Q: The target is a bacterial acyl carrier protein: MIRKEVLNNINDIFNDIFNDESIVITEASSAKDIDEWDSLNNIQIVVAVEKKFKIRFKASEISGWNNVGEMCDSIETLLQQK

The starting nanobody, numbered sequentially: QVQLVESGGGSVQAGGSLRLSCAASGSTSSIELMGWFRQAPGKEREGVAALFTEDGATYYANSVKGRFTVSLDNAKNTVYLQMNSLKPEDTALYYCAALLAGEGDYYSNFWMDYWGQGTQVTVSA

Computed backbone of the complex, before any changes:
Amino acid sequence: MIRKEVLNNINDIFNDIFNDESIVITEASSAKDIDEWDSLNNIQIVVAVEKKFKIRFKASEISGWNNVGEMCDSIETLLQQK
Amino acid sequence: QVQLVESGGGSVQAGGSLRLSCAASGSTSSIELMGWFRQAPGKEREGVAALFTEDGATYYANSVKGRFTVSLDNAKNTVYLQMNSLKPEDTALYYCAALLAGEGDYYSNFWMDYWGQGTQVTVSA
Repeated sequence: MIRKEVLNNINDIFNDIFNDESIVITEASSAKDIDEWDSLNNIQIVVAVEKKFKIRFKASEISGWNNVGEMCDSIETLLQQK
Repeated sequence: QVQLVESGGGSVQAGGSLRLSCAASGSTSSIELMGWFRQAPGKEREGVAALFTEDGATYYANSVKGRFTVSLDNAKNTVYLQMNSLKPEDTALYYCAALLAGEGDYYSNFWMDYWGQGTQVTVSA
């Protein structure tokens, strides 16, 4: 799965969880950019990502991401290990 | 399967505190995430707090951050929600929920696999 496809799937998850089709996610996107993005719905997003890609993040990975691009890096790394 | 039983709800005056408990039983070793959700009359269910069972990392909705604390007693498979500085806006039916580790499909709703029946919290002015 290419990076662009990973990002598109993440964007769909954000649109669904926030019920807002106008949200556009980029690799630079972070909680600073989206007012509704709190620590709890961050975990809802993470769980949705885990189920979408059939992967499992460690808690240390989740807490270490500064933006969506770093989440994408973790996803791609875990997919390669499958 | 997993059963979740909430307790500790009740009525308090604004500024007061309550502690909710949720005992998990059944196939509890596969629980990855436990959390608290709430639903006020006429509103949609919303997330309140959650934690990962592996390392105890915790997460909160902005509306409760600093006032509520979620914690886990691994020995009893029981998650707690300490609710301080309660406001009338916190009045709701509070649900415990659990997410199992493992494969699943993407859902458009809340991502928890099991739900309790709820415990009522009422905060009077």

A: Every structure and outcome here is computed, and none has been tested experimentally.

Q: If the binder carried Glu32Tyr/Ala101Pro, would it bind more strongly?

A: Yes, it is predicted to, and this becomes the current lead. In CDR1, Glu32 pairs with target Arg56 but sits near the like-charged Glu50. Tyrosine hydrogen-bonds to Glu50 and still rests against Arg56, as does the new CDR3 proline. Relieving repulsion plausibly helps, though either edit could be responsible.

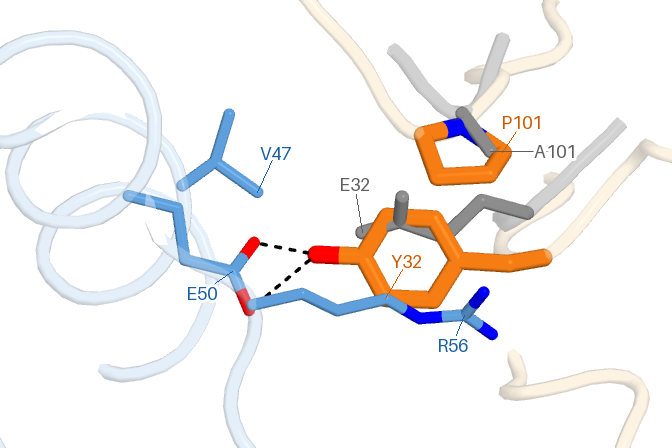
Glu32Tyr/Ala101Pro, with old side chains gray, new ones orange, and target Val47, Glu50 and Arg56 blue. Only one of the repeated predictions is pictured each time, with dashes for its possible hydrogen bonds; the discussion ignores those that don't recur across predictions.

Q: Does Leu33Glu/Leu99Asp/Asp105Tyr/Tyr106Lys strengthen the binder's hold?

A: No, predicted binding is far weaker, with no reliable placement. Binder Leu33, Leu99 and Tyr106 normally cover target Ile43, Val47, Ile17 and Ala48. Charges probably suit this greasy surface poorly.

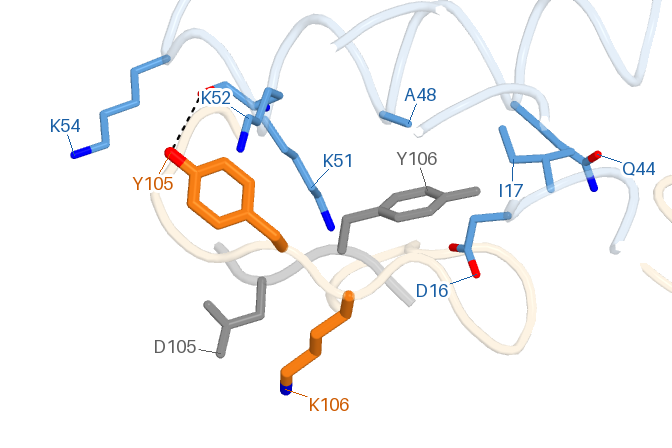
Tyr106Lys and Asp105Tyr with target Ile17, Gln44, Ala48 and Lys51.

Q: Can I order Phe52Glu/Tyr59Lys/Tyr106Pro/Asp113Glu without losing binding?

A: No, expect a large drop, and the binding position is uncertain. The CDR2 rings that cover target Leu40, Ile43 and Ile62 become charged, and the binder's Tyr106 ring goes too, likely sacrificing hydrophobic contact.

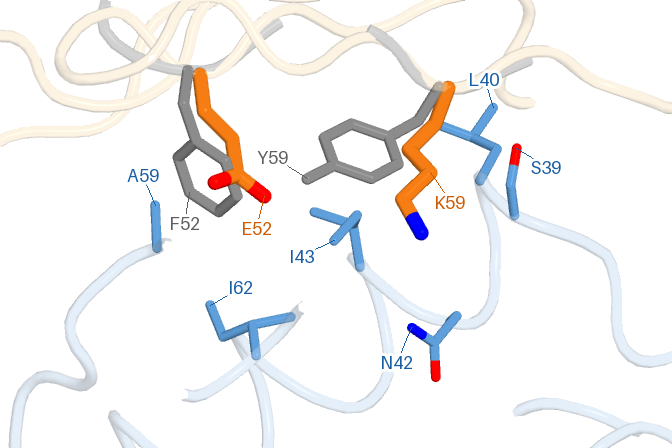
Tyr59Lys and Phe52Glu, overlaid on the lead's pose, with target Leu40, Ile43 and Ile62.

Q: Would Tyr32Asp/Pro101Gly/Phe110Leu/Trp111Phe tighten binding?

A: No, it is predicted to weaken greatly. Binder Asp32 pairs with target Arg56 but loses the Glu50 hydrogen bond, and Gly101 lets go of Arg56. Phe111 keeps tryptophan's contacts with target Gln44 and Val47. Glycine may also loosen the loop.

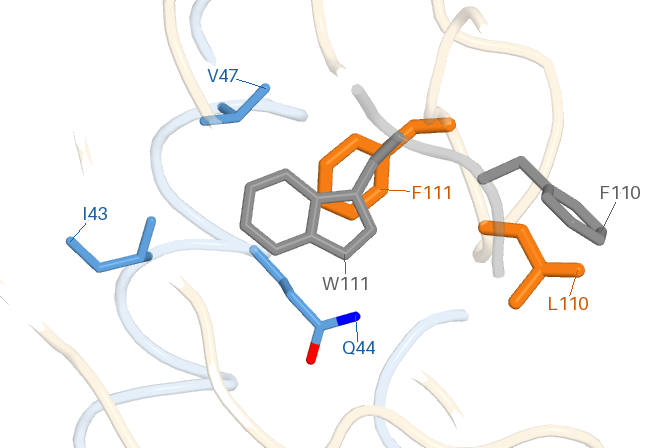
Trp111Phe and Phe110Leu with target Ile43, Gln44 and Val47.

Q: Does Glu103Asp/Tyr106Phe strengthen binding?

A: No, predicted binding stays roughly level, and the lead stands. Without its hydroxyl, the binder's ring loses target Gln44 and Ile17, keeping Ala48, while Asp103 only grazes target Lys54. The Gln44 hydrogen bond seems dispensable.

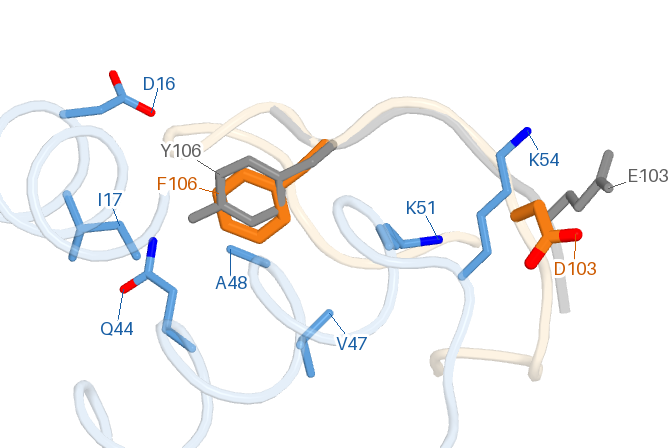
Tyr106Phe and Glu103Asp with target Ile17, Gln44, Ala48 and Lys54.

Q: Can I safely order Asp55Tyr/Tyr59Arg?

A: No, predicted binding drops. Binder Tyr55 gains contact with target Ala59, and Arg59 still lies along target Ser39, Leu40 and Ile43. A flexible, charged chain may cover them less well than a ring. The binder's Tyr106 also slips off target Ile17.

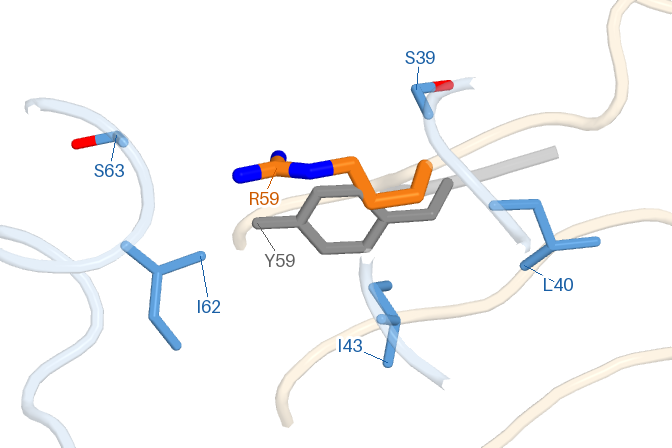
Tyr59Arg with target Ser39, Leu40 and Ile43.

Q: If the binder carried Leu99Ile/Pro101Leu/Tyr106Arg/Ser108Asn, would binding get stronger?

A: No, it is modelled as weaker. Binder Ile99 keeps target Val47, but Leu101 only brushes Arg56, and Arg106 and Asn108 lose their predecessors' hydrogen bonds to Gln44. Arginine makes no lasting contact, suggesting a poor substitute for the ring.

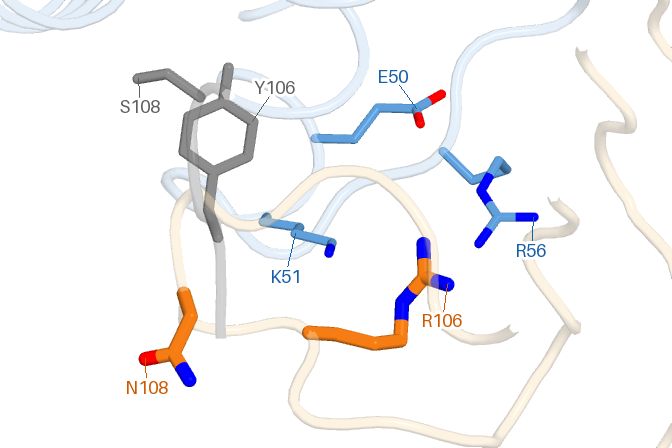
Tyr106Arg and Ser108Asn, the old binder overlaid on the new pose, with target Glu50, Lys51 and Arg56.

Q: Does Tyr59Arg/Glu103Lys/Tyr106Gly/Ser108Asp improve the hold?

A: No, computed binding is much weaker. Binder Arg59 keeps tyrosine's neighbours, but Gly106 has no side chain to cover target Ile17 and Ala48, and Asp108 loses the Gln44 hydrogen bond. Binder Tyr107 moves onto Ala48, apparently without compensating.

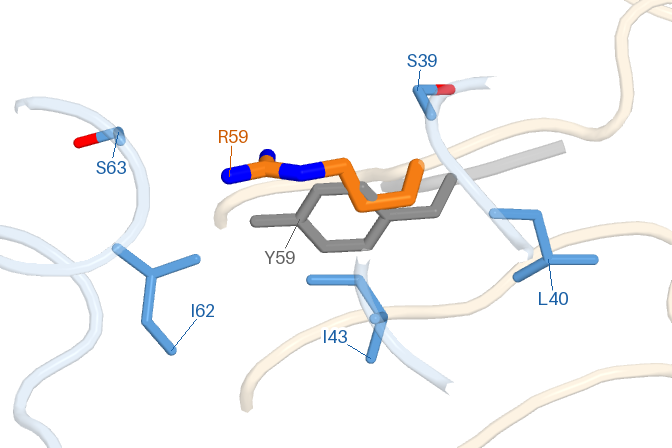
Tyr59Arg beside target Ser39, Leu40 and Ile43.

Q: Can I order Leu33Ile/Leu99Phe/Gly104Tyr/Tyr106Gly without risking binding?

A: No, a large loss is predicted, and the binder shifts. Its Phe99 and Tyr104 reach target Lys51, but Ile33 loosens from Ile43 and Gly106 holds nothing. Rings added elsewhere do not appear to replace the one removed.

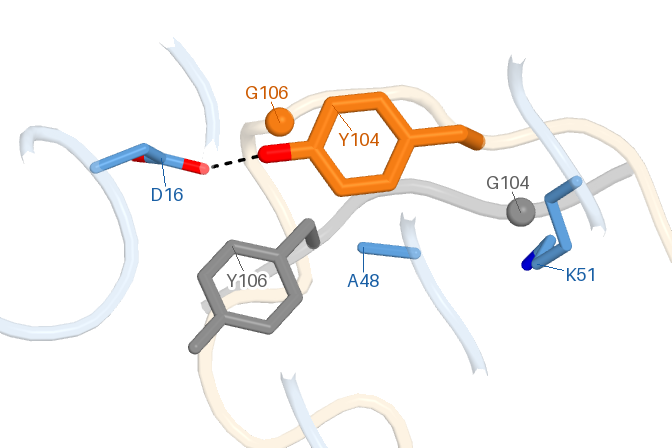
Tyr106Gly and Gly104Tyr, the old binder overlaid on the new pose, with target Asp16, Ala48 and Lys51.

Q: Would Ser30Glu/Tyr32Glu make binding stronger?

A: No, the prediction is weaker. Binder Glu32 regains its salt bridge with target Arg56 but trades the Glu50 hydrogen bond for repulsion. Since position 30 makes no stable contact either way, position 32 is the likelier cause.

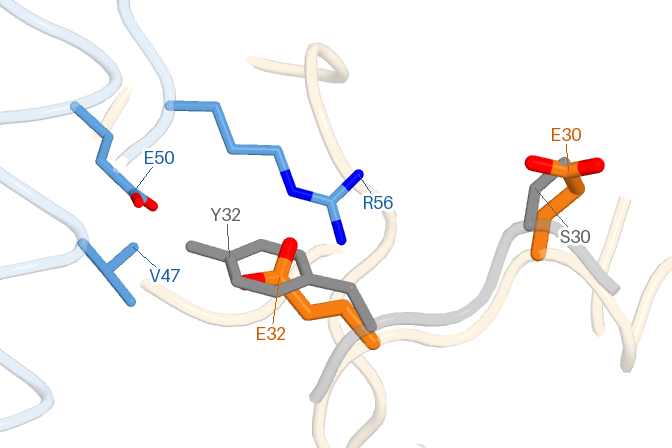
Tyr32Glu and Ser30Glu with target Glu50 and Arg56.

Q: Does Asp105Glu/Tyr106Phe/Ser108Pro/Phe110Asn strengthen binding?

A: Yes, predicted binding is far stronger, making this the current lead. Binder Phe106 keeps target Ile17, Gln44 and Ala48 and adds Val47 and Lys51. Pro108 retains the backbone hydrogen bond to target Gln44 and adds contact with Asp16. Positions 105 and 110 contribute little direct contact. Phenylalanine brought no gain earlier, so proline may be shaping the loop to seat it, though no edit is isolated.

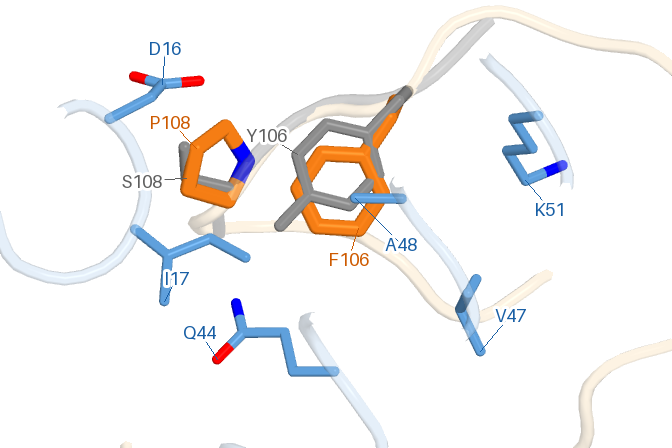
Tyr106Phe and Ser108Pro with target Asp16, Ile17, Gln44, Val47, Ala48 and Lys51.

Q: Can I order Tyr59Pro/Phe106Arg and keep binding?

A: No, expect a steep fall. Binder Arg106 gives up the ring's contacts and brings positive charge near target Lys51. Pro59 keeps its neighbours but may distort the strand, as binder Tyr60 loses its backbone hydrogen bond with target Leu40.

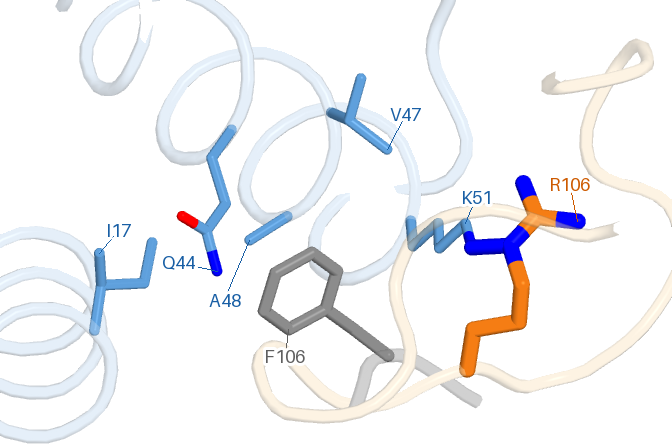
Phe106Arg with target Ile17, Val47, Ala48 and Lys51.

Q: If the binder carried Phe52Leu/Tyr59Lys/Leu99Asn/Gly104Ile, would it bind better?

A: No, it is predicted to bind worse. Binder Leu52 loses target Ile62 and only skims Ile43, while polar Asn99 withdraws from Val47. Lys59 keeps tyrosine's contacts. A salt bridge from binder Asp113 to target Lys51 apparently cannot offset the thinner hydrophobic cover.

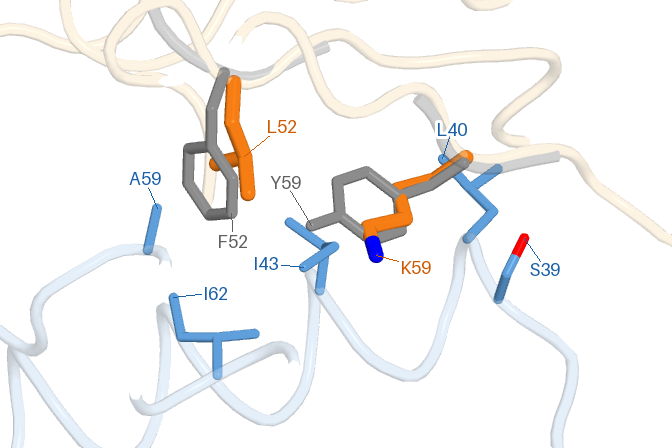
Tyr59Lys and Phe52Leu with target Leu40, Ile43 and Ile62.

Q: Does Phe106Tyr/Pro108Ser strengthen the hold?

A: No, modelled binding weakens. Binder Tyr106 retains only target Ala48, and Ser108 drifts from Asp16 and Gln44. With the edits at 105 and 110 still present, this supports the phenylalanine and proline pair, without separating the two.

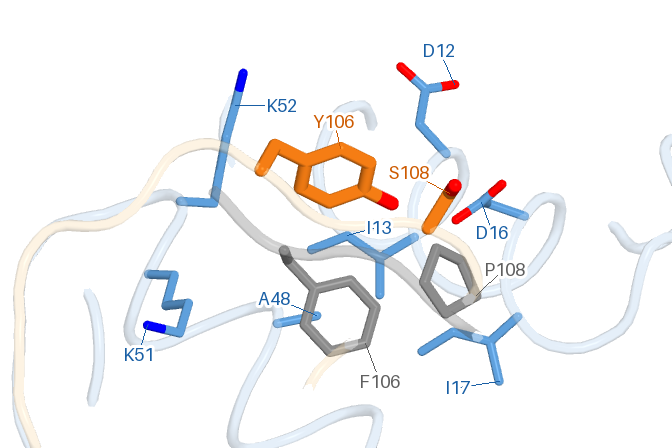
Phe106Tyr/Pro108Ser with target Asp16, Ile17, Ala48 and Lys51.

Q: Can I order Tyr32Val/Tyr59Ile/Leu99Pro/Phe106Trp without worry?

A: No, predicted binding falls sharply. Binder Val32 loses target Glu50, Ile59 loses Leu40, and the bulkier Trp106 gains Asp16 but leaves Gln44 and Val47. Pro99 still meets Val47. Framework hydrogen bonds to target Asp38 and Leu40 also vanish, so the damage looks widespread.

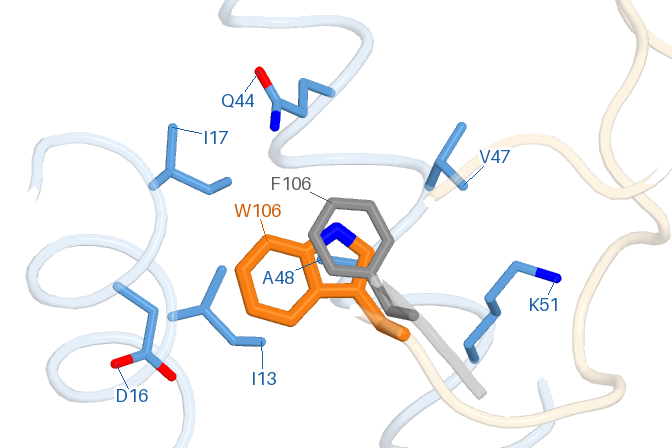
Phe106Trp with target Asp16, Ile17, Gln44, Val47 and Ala48.

Q: Would Phe106Met/Trp111Tyr make binding stronger?

A: No, it is predicted to be far weaker. Binder Met106 moves toward target Lys51 and Lys52. Tyr111 leaves target Gln44 and Val47 for Ile17 and Ala48, hydrogen-bonding to Asp16, and binder Pro108 loses its hold. Side-chain shape seems to matter as well as greasiness.

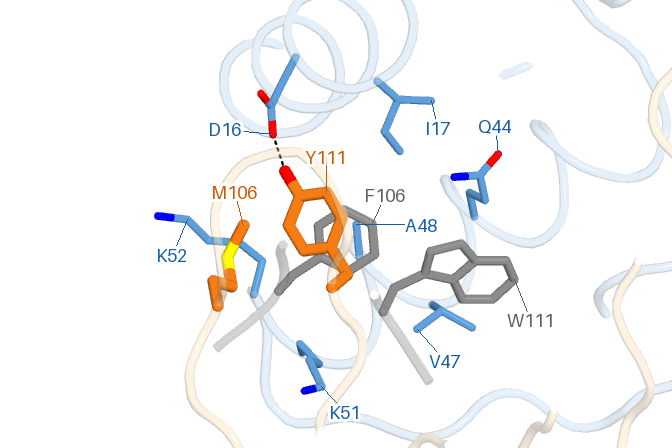
Phe106Met/Trp111Tyr with target Asp16, Ile17, Ala48, Lys51 and Lys52.

Q: Does Tyr32Val/Asp55Met/Gly102Asp/Phe106Leu strengthen binding?

A: No, computed binding is much weaker. Binder Val32 releases target Glu50 and Arg56, and Leu106 merely grazes Lys51. Met55 and Asp102 add little. Both smaller side chains probably fail to fill the space their rings occupied.

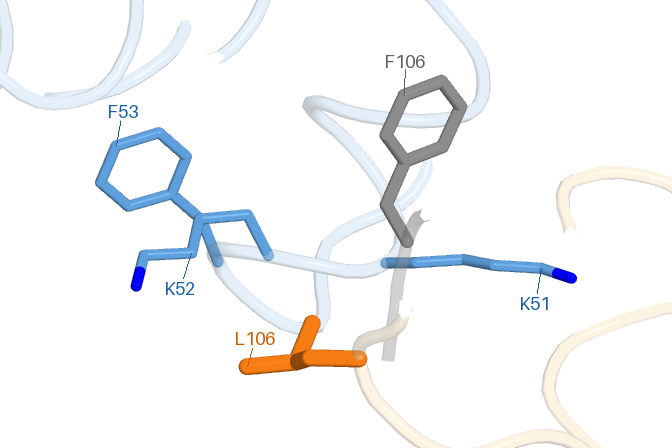
Phe106Leu, the old binder overlaid on the new pose, with target Lys51, Lys52 and Phe53.

Q: Which design comes out best?

A: The one combining Glu32Tyr/Ala101Pro with Asp105Glu/Tyr106Phe/Ser108Pro/Phe110Asn. Its predicted binding is far better than the start's, with moderate confidence in the interface.

Its sequence is: QVQLVESGGGSVQAGGSLRLSCAASGSTSSIYLMGWFRQAPGKEREGVAALFTEDGATYYANSVKGRFTVSLDNAKNTVYLQMNSLKPEDTALYYCAALLPGEGEFYPNNWMDYWGQGTQVTVSA

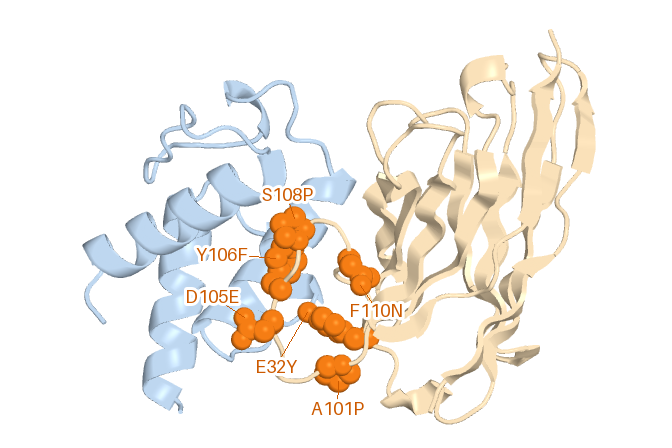
The final complex, target pale blue and binder pale orange, with changed side chains as orange spheres.

Q: What does this target want from a binder?

A: The predictions favor hydrophobic cover along its helices. In CDR3, that means Phe106 over target Ile17, Val47 and Ala48, accompanied by Pro108 at Asp16 and Gln44, with Leu99 and Trp111 against Val47. Binder Leu33, Phe52 and Tyr59 cover the patch around target Ile43, while framework Tyr60 and Asn62 hydrogen-bond to target Asp38, Ser39 and Leu40. At target Glu50 and Arg56, the predictions favor a neutral, hydrogen-bonding Tyr32 alongside Pro101.

They disfavor charges on the hydrophobic patches, an acid at binder position 32, and shrinking the contacting rings. Every mutant changes several residues, so these preferences are inferred from combinations.